Replacements in a nanobody against a Streptomyces Immunity 53 family protein

Target, an Immunity 53 family protein from Streptomyces: MKIATLDNPGWTVGIDLTETDLEEHDYPHQEINRTAQDWVRAWTAEKTFRAACGPGNLAEALALFRTWATTIAP

Starting nanobody, numbered sequentially along its chain: QWQLVESGGGLVQAGGSLRLSCTASGFTDIILAMGWYRQTAGNEREWVAFIFPGGLKLYADSVKGRFTISRDNAKNTVYLQMNSLKPEDTAVYYCAAKAFRGIDIYTYWGQGTPVTVSS

Structure prediction before any mutation:
């Protein structure tokens, strides 16, 4: 798992799905926009779960991943 | 106080259709997904279908192509349209909300809606 900062401000998340039950599953690009600083984007690409979010949304972005993962691969 | 109010269900012949609904109210936590599990006697609950706030829809392989989940945001209600029902779909269907609080995810359960599919 890789977490990095954004200049706008915010966070990016990358979680490698290779060799997991999740690698065959798709998370189509989803956007949740509430305010300029309160937002989350999530998708899969190249066997990786990716998210970007506002400065206060890192825990929510990780919770979206955990909810998706535990729903389809309990 | 939170509530998950379920409706729908009942007895139907194989090949028939039913529509379940679930209305959420009183939640203070962020709801990350709503959907259904189902359970037969002596077995663990198994997931059926879930919808996420961004519109992502997930289906178990056993129901894909036959069941459709949808949401009416104005009514805070999710629907499960169950078509081409089989006797194997006979179960108690539980509405579930997966909510985010702090760093934890909690599953909140409805009362359960019996569905019987006769052959």
């Amino acid at each position: 798992m890789k977490i990095a900062t954004l200049d706008n401000p915010g966070w990016t998340v990358g979680i490698d799905l290779t060799e997991t039950d999740l690698e065959e599953h798709d998370y189509p690009h989803q956007e949740i926009n509430r305010t300029a600083q309160d937002w989350v984007r999530a998708w899969t690409a190249e066997k990786t779960f990716r998210a970007a979010c506002g400065p206060g949304n890192l825990a929510e972005a990780l919770a979206l991943f955990r909810t998706w993962a535990t729903t389809i691969a309990p | 106080q939170w509530q998950l109010v379920e409706s729908g269900g009942g007895l139907v012949q194989a090949g028939g259709s039913l529509r379940l609904s679930c209305t959420a109210s009183g939640f203070t936590d962020i709801i990350l997904a709503m959907g259904w599990y189902r359970q037969t006697a002596g077995n663990e609950r198994e997931w059926v279908a879930f919808i996420f706030p961004g519109g992502l829809k997930l289906y178990a392989d056993s129901v894909k192509g036959r069941f459709t989940i949808s949401r009416d945001n104005a009514k805070n209600t999710v629907y499960l349209q169950m078509n081409s029902l089989k006797p194997e779909d006979t179960a108690v269907y539980y509405c579930a909300a997966k909510a985010f609080r702090g760093i934890d995810i909690y599953t909140y359960w409805g009362q359960g809606t019996p569905v019987t599919v006769s052959s």

All structures and effects on binding described here were computed, and none was checked by experiment.

Step 1. I105W put a large aromatic ring in the binder's CDR3, where isoleucine had rested on target helix residues A63, R66 and T67. With this replacement, affinity was predicted to stay about the same, so the starting design remained the template, the best design so far. Tryptophan kept only R66, and binder I103 lost its backbone hydrogen bond to that residue. The ring's broad surface may have offset those losses.

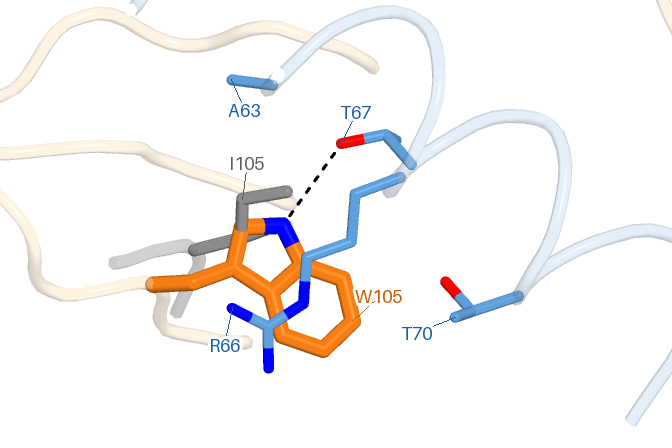
I105W, with the old side chain in gray, the new one in orange and target A63, R66, T67 and T70 in blue. In every panel, a dashed line is a polar contact in that particular model; the text follows the consensus of the predictions, so the two can differ.

Step 2. I105L exchanged the same isoleucine, lying against target A63, R66 and T67, for its isomer. If tested, this variant was expected to come out ahead, and it became the template. Leucine touched A63 and R66 but not T67, so the gain probably reflected a more comfortable shape, with the branch one carbon farther from the backbone.

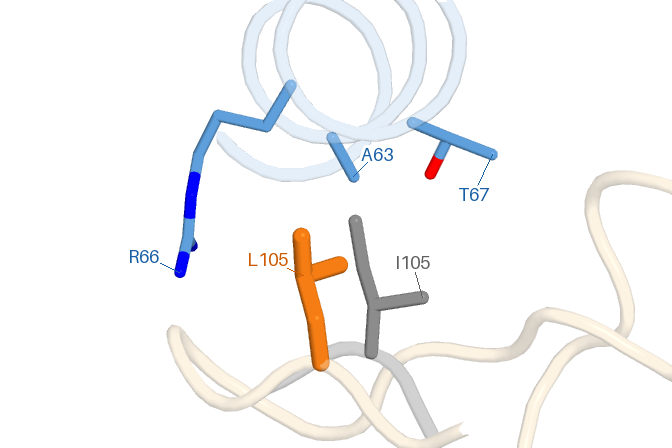
I105L beside target A63, R66 and T67.

Step 3. G54Q added a long polar side chain in CDR2, where glycine had only grazed target strand residues Q30, E31 and I32. Predicted binding was far looser than the template's, and glycine stayed. No reliable bound arrangement emerged, so new contacts could not be assigned. There may have been too little room beside the strand.

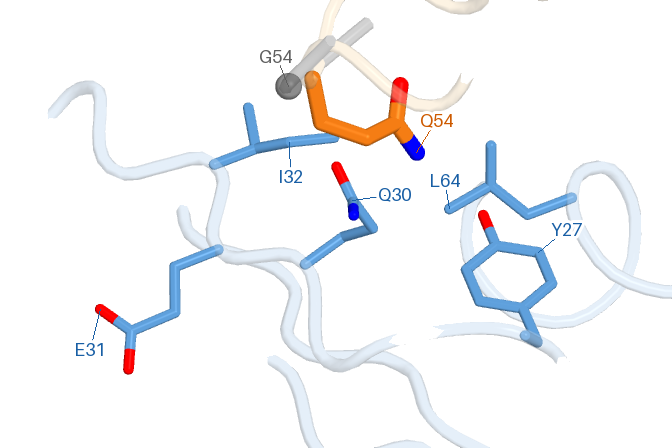
G54Q laid onto the earlier design's pose, with target Y27, Q30, E31, I32 and L64.

Step 4. F100W enlarged the CDR3 ring that lay on target helix residues A59, E60 and A63. With tryptophan there, affinity was expected to decrease, and the template was kept. The new ring reached the same residues, but binder L105 lost target A63, which suggested that the extra bulk disturbed a neighbor.

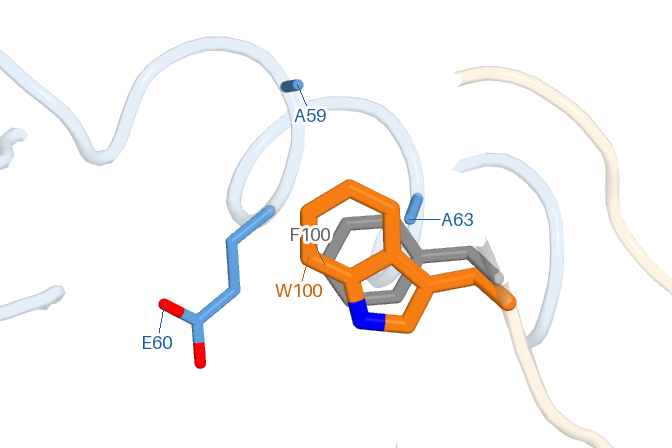
F100W against target A59, E60 and A63.

Step 5. P53I replaced a CDR2 proline that touched target strand residue I32. The prediction put this variant far ahead, and it became the template, now carrying both I105L and P53I. Isoleucine also touched I32, so the contacts alone did not explain the gain. A closer hydrophobic fit, or release from proline's backbone constraint, may have contributed.

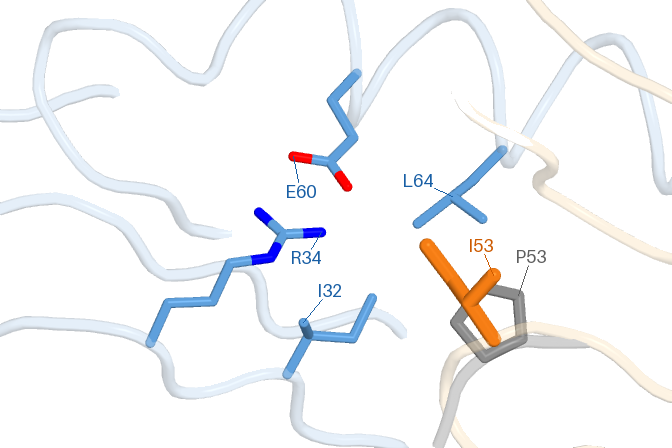
P53I near target I32, R34, E60 and L64.

Step 6. L32E introduced a negative charge in the binder's CDR1, where leucine had sat against target A63 and L64. The variant was modeled to bind far more loosely and was dropped. Glutamate only brushed target A63 and T67. Elsewhere some contacts formed, but binder W47 lost target T71, binder I53 lost target I32, and binder L56 lost a backbone hydrogen bond to target Q30. The cost of burying a charge on a nonpolar patch probably shifted the interface.

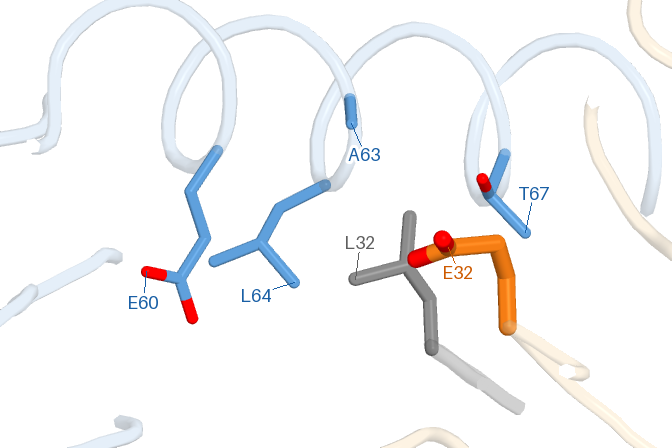
L32E with target E60, A63, L64 and T67.

Step 7. L105Y placed a hydroxyl-bearing ring where the CDR3 leucine had met target A63 and R66. With this replacement, computed affinity fell steeply, and leucine was retained. Tyrosine lay against target R66 and T67 and hydrogen-bonded to T67, but binder L58 lost target W68, and binder I103 lost its backbone bond to R66. Like tryptophan, it gave up A63, suggesting that rings sat differently here from aliphatic chains.

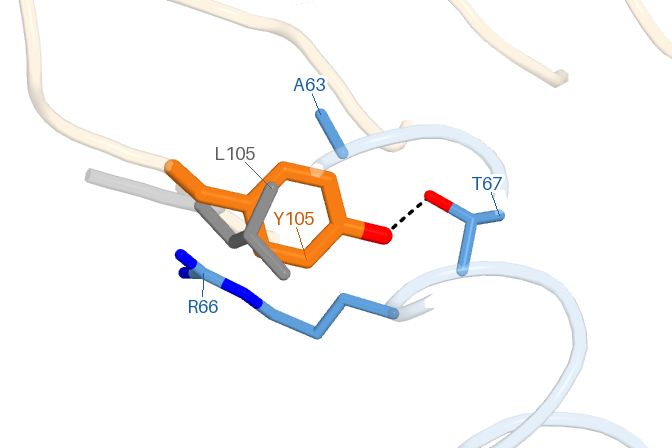
L105Y beside target A63, R66 and T67.

Step 8. K98F substituted an aromatic ring for the CDR3 lysine that ran along target T67 and hydrogen-bonded to target T71. In a test, it was expected to fall far behind the template, so lysine stayed. The variant had no dependable modeled position on the target. Phenylalanine's side chain could not supply the hydrogen bond and may also have been too wide.

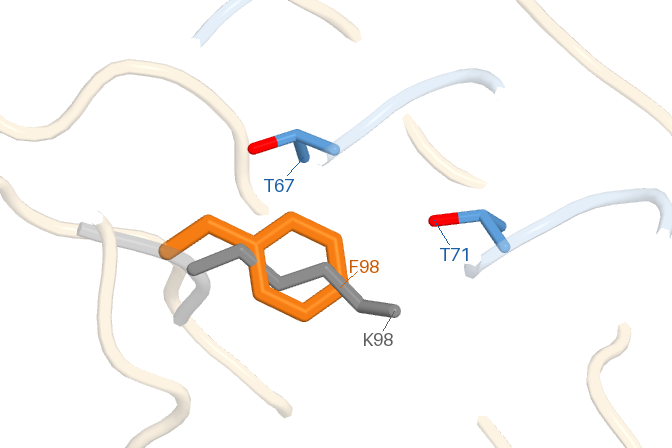
K98F laid onto the earlier design's pose, with target T67 and T71.

Step 9. L105M put an unbranched, flexible chain in place of the CDR3 leucine on target A63 and R66. This variant was predicted to bind much like the template, which was left unchanged. Methionine kept both partners and added target T67. A medium-sized nonpolar chain seemed sufficient, and the added contact brought no evident benefit.

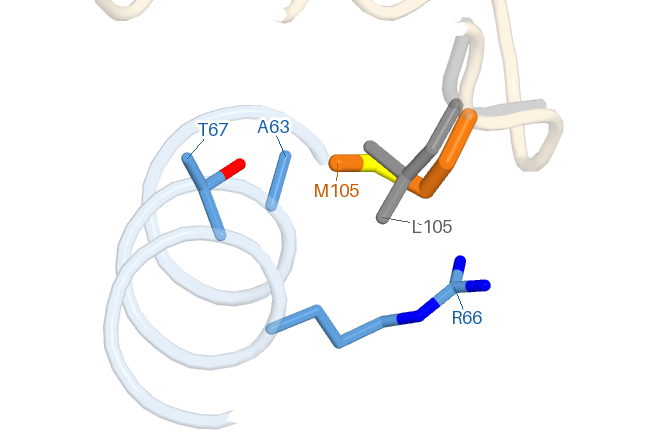
L105M beside target A63, R66 and T67.

Step 10. K57L removed a positive charge from a CDR2 position that had no consistent contact with the target. With leucine there, affinity was predicted to increase, and K57L joined I105L and P53I in the template. Leucine made no lasting contact either, so the contacts offered no explanation. An indirect effect on binder L56 and L58, which both touched the target, was one possibility.

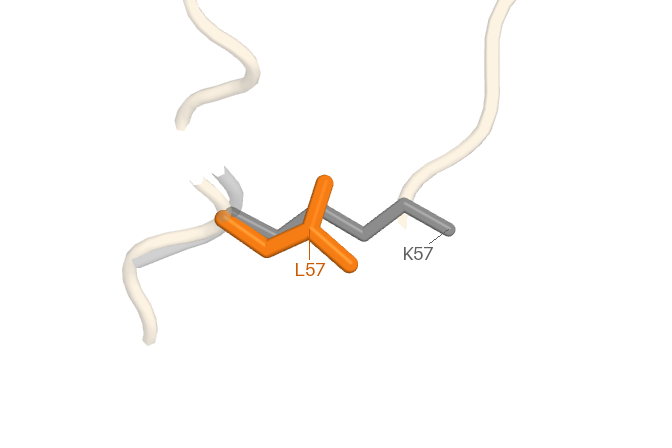
K57L, with no target residue close enough to be drawn.

Step 11. K98T shortened the CDR3 side chain that had leaned on target T67 and donated a hydrogen bond to target T71. If tested, it was expected to trail the template, and it was not kept. Threonine still touched T67 but made no bond to T71. Although polar, it probably lacked lysine's reach.

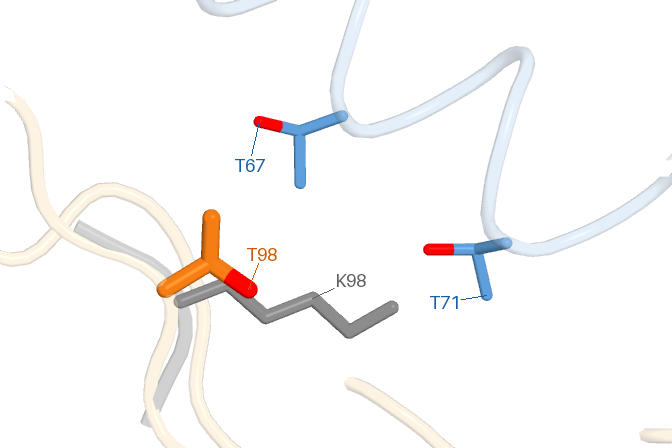
K98T with target T67 and T71.

Step 12. I53K put a positive charge where the CDR2 isoleucine had nestled against target I32. Modeled binding was far looser, and isoleucine stayed. Lysine left I32 and only skimmed target R34. Binder L105 gained target T67, but the hydrogen bonds to target Q30 and T71 disappeared, as did binder L58's contact with target W68. Lysine probably suited neither the nonpolar I32 nor the like-charged R34.

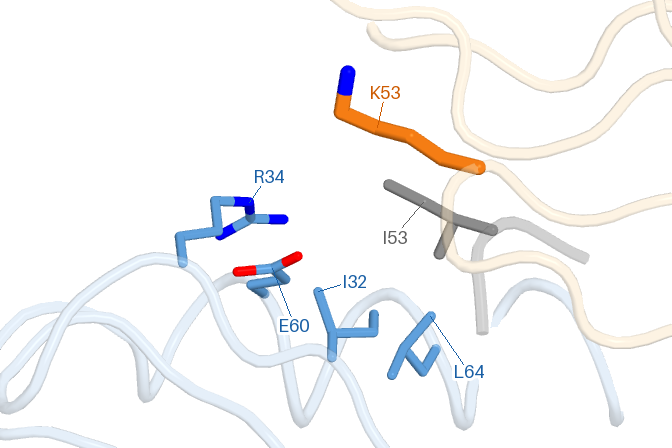
I53K near target I32, R34, E60 and L64.

Step 13. F100I exchanged the CDR3 ring covering target A59, E60 and A63 for a smaller chain branched close to the backbone. With this replacement, predicted affinity decreased, and the template stood. Isoleucine reached only A63, and binder L105 lost its own contact with that residue. The compact shape apparently covered too little of the helix.

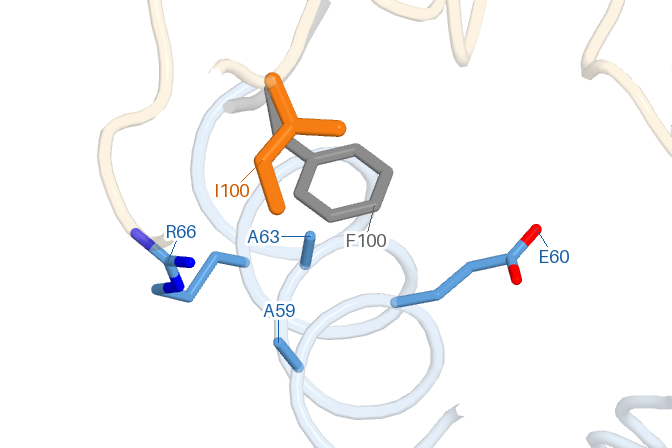
F100I against target A59, E60, A63 and R66.

Step 14. G54T added a short, branched side chain to the CDR2 glycine that lightly touched target Q30, E31 and I32. The prediction placed it far behind the template, and it was set aside. Threonine pressed on target Q30, I32 and L64, but binder L32 lost L64. In CDR3, L105 traded target A63 for T67, and I103 lost its bond to target R66. The side chain may have acted as a wedge.

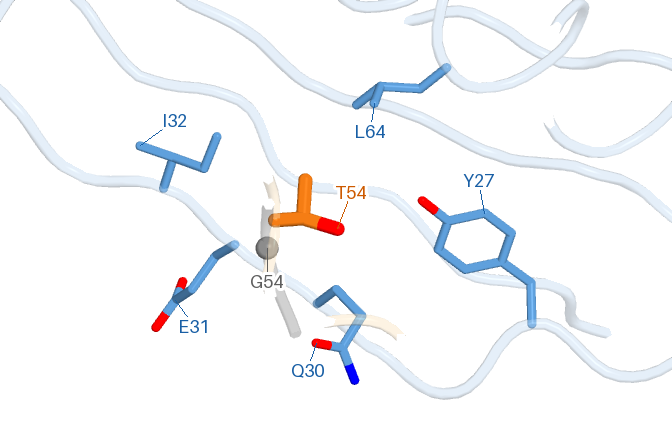
G54T among target Y27, Q30, E31, I32 and L64.

Step 15. L56R replaced the CDR2 leucine that lay across target Y27, P28 and Q30 and whose backbone hydrogen-bonded to Q30. The arginine variant was predicted to bind far more weakly, so leucine remained. No trustworthy complex was obtained. A long, charged chain probably matched the tyrosine and proline rings of this target loop less well than a compact nonpolar one.

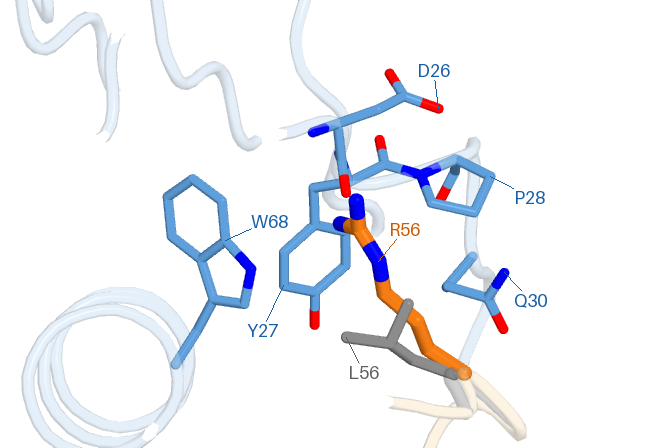
L56R laid onto the earlier design's pose, with target D26, Y27, P28, Q30 and W68.

Step 16. G54N placed a small amide where the CDR2 glycine had skirted target Q30, E31 and I32. With asparagine there, affinity was expected to drop sharply, and glycine was retained. Asparagine hydrogen-bonded to target Y27 and touched Q30 and I32, and CDR3 gained contacts. However, binder L32 lost target A63 and L64, and binder I53 lost target I32. Taken with glutamine and threonine, this suggested that a side chain here kept neighboring residues from settling onto the target.

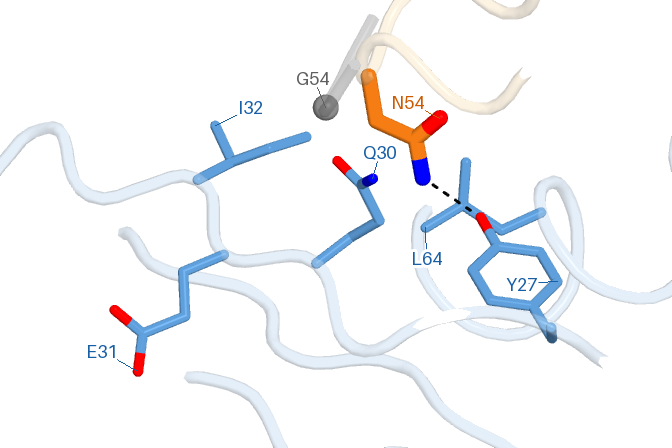
G54N among target Y27, Q30, E31, I32 and L64.

Step 17. F100L put an aliphatic chain in place of the CDR3 ring on target A59, E60 and A63. If tested, it was expected to come out about level with the template, which kept phenylalanine. Leucine lost A59 but held A63 and, unlike isoleucine, E60. Shape and reach therefore seemed to matter more than aromatic character.

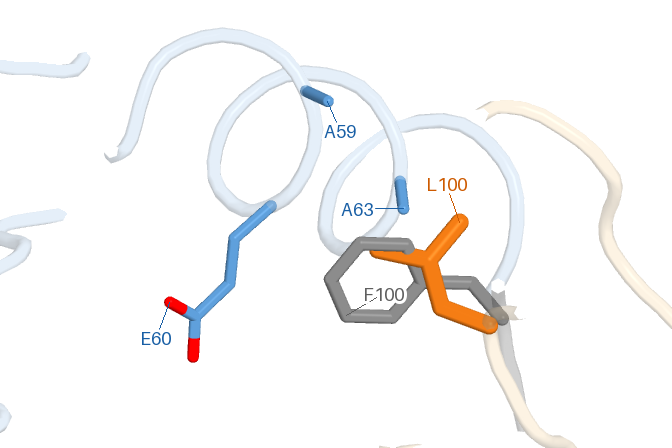
F100L against target A59, E60 and A63.

Step 18. I53W brought a large ring to the CDR2 position where isoleucine had rested on target I32. Computed binding was looser than the template's, and the replacement was not adopted. Tryptophan made only glancing contact with I32. Binder L32 lost target L64, although binder K98 added packing against target T71. The ring was probably too bulky to sit as isoleucine had.

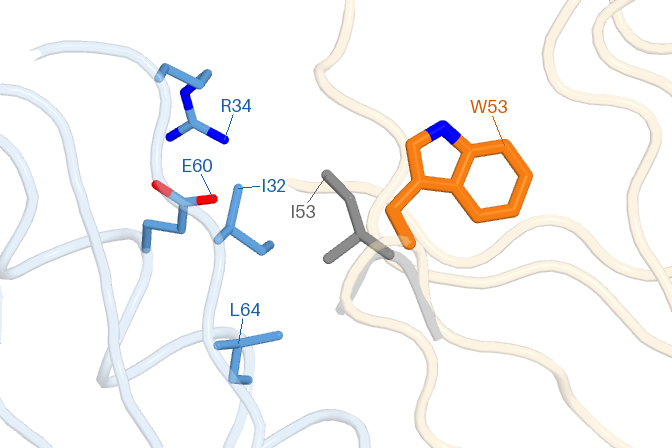
I53W near target I32, R34, E60 and L64.

Step 19. F52I replaced the CDR2 ring that lay against target helix residues T67 and W68. With isoleucine there, predicted affinity fell greatly, and phenylalanine stayed. Isoleucine kept both partners and some contacts appeared elsewhere, but binder L32 lost target A63 and L64, and binder F100 lost target A59. The ring may have set how the whole binder sat on the helix.

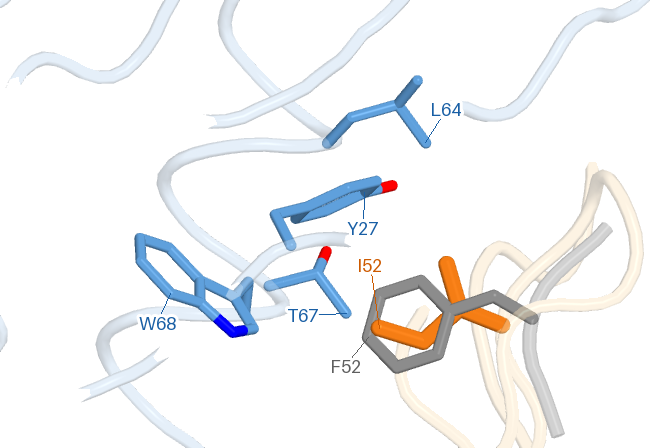
F52I with target Y27, L64, T67 and W68.

The best design overall was the template from step 10, carrying P53I, K57L and I105L. It was predicted to bind far better than the starting nanobody, and its interface was modeled with confidence.

Final sequence: QWQLVESGGGLVQAGGSLRLSCTASGFTDIILAMGWYRQTAGNEREWVAFIFIGGLLLYADSVKGRFTISRDNAKNTVYLQMNSLKPEDTAVYYCAAKAFRGIDLYTYWGQGTPVTVSS

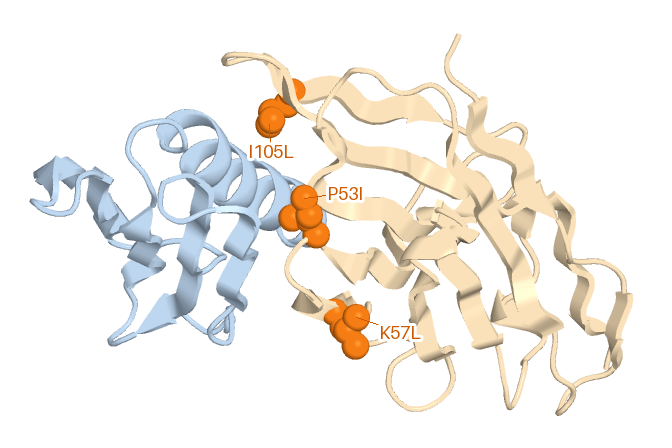
The whole final complex, with the target in pale blue, the binder in pale orange and the side chains changed by P53I, K57L and I105L as orange spheres.

Against this target, the predictions favored a closely fitted, mostly nonpolar surface along the helix from A59 to I72. That meant binder leucine 32 on target A63 and L64, and binder phenylalanine 52 on target T67 and W68. In CDR3, they favored phenylalanine or leucine at 100 and leucine or methionine at 105. Hydrogen bonds came from the long lysine at binder 98 to target T71 and from the backbone of binder I103 to target R66. Binder W47, F50 and L58 together covered target W68, T71 and I72, but were never varied.

Along the target's strand and loop, the predictions favored isoleucine at binder 53, glycine at 54 and leucine at 56, with leucine preferred to lysine at the neighboring 57. They disfavored the charges tried at binder 32, 53 and 56, every side chain tried at 54, and loss of the ring at 52 or the lysine at 98. They also weighed against proline or tryptophan at 53, tryptophan or isoleucine at 100, and tyrosine at 105. Throughout, they favored preserving the fit of the whole interface over adding a local contact at its expense.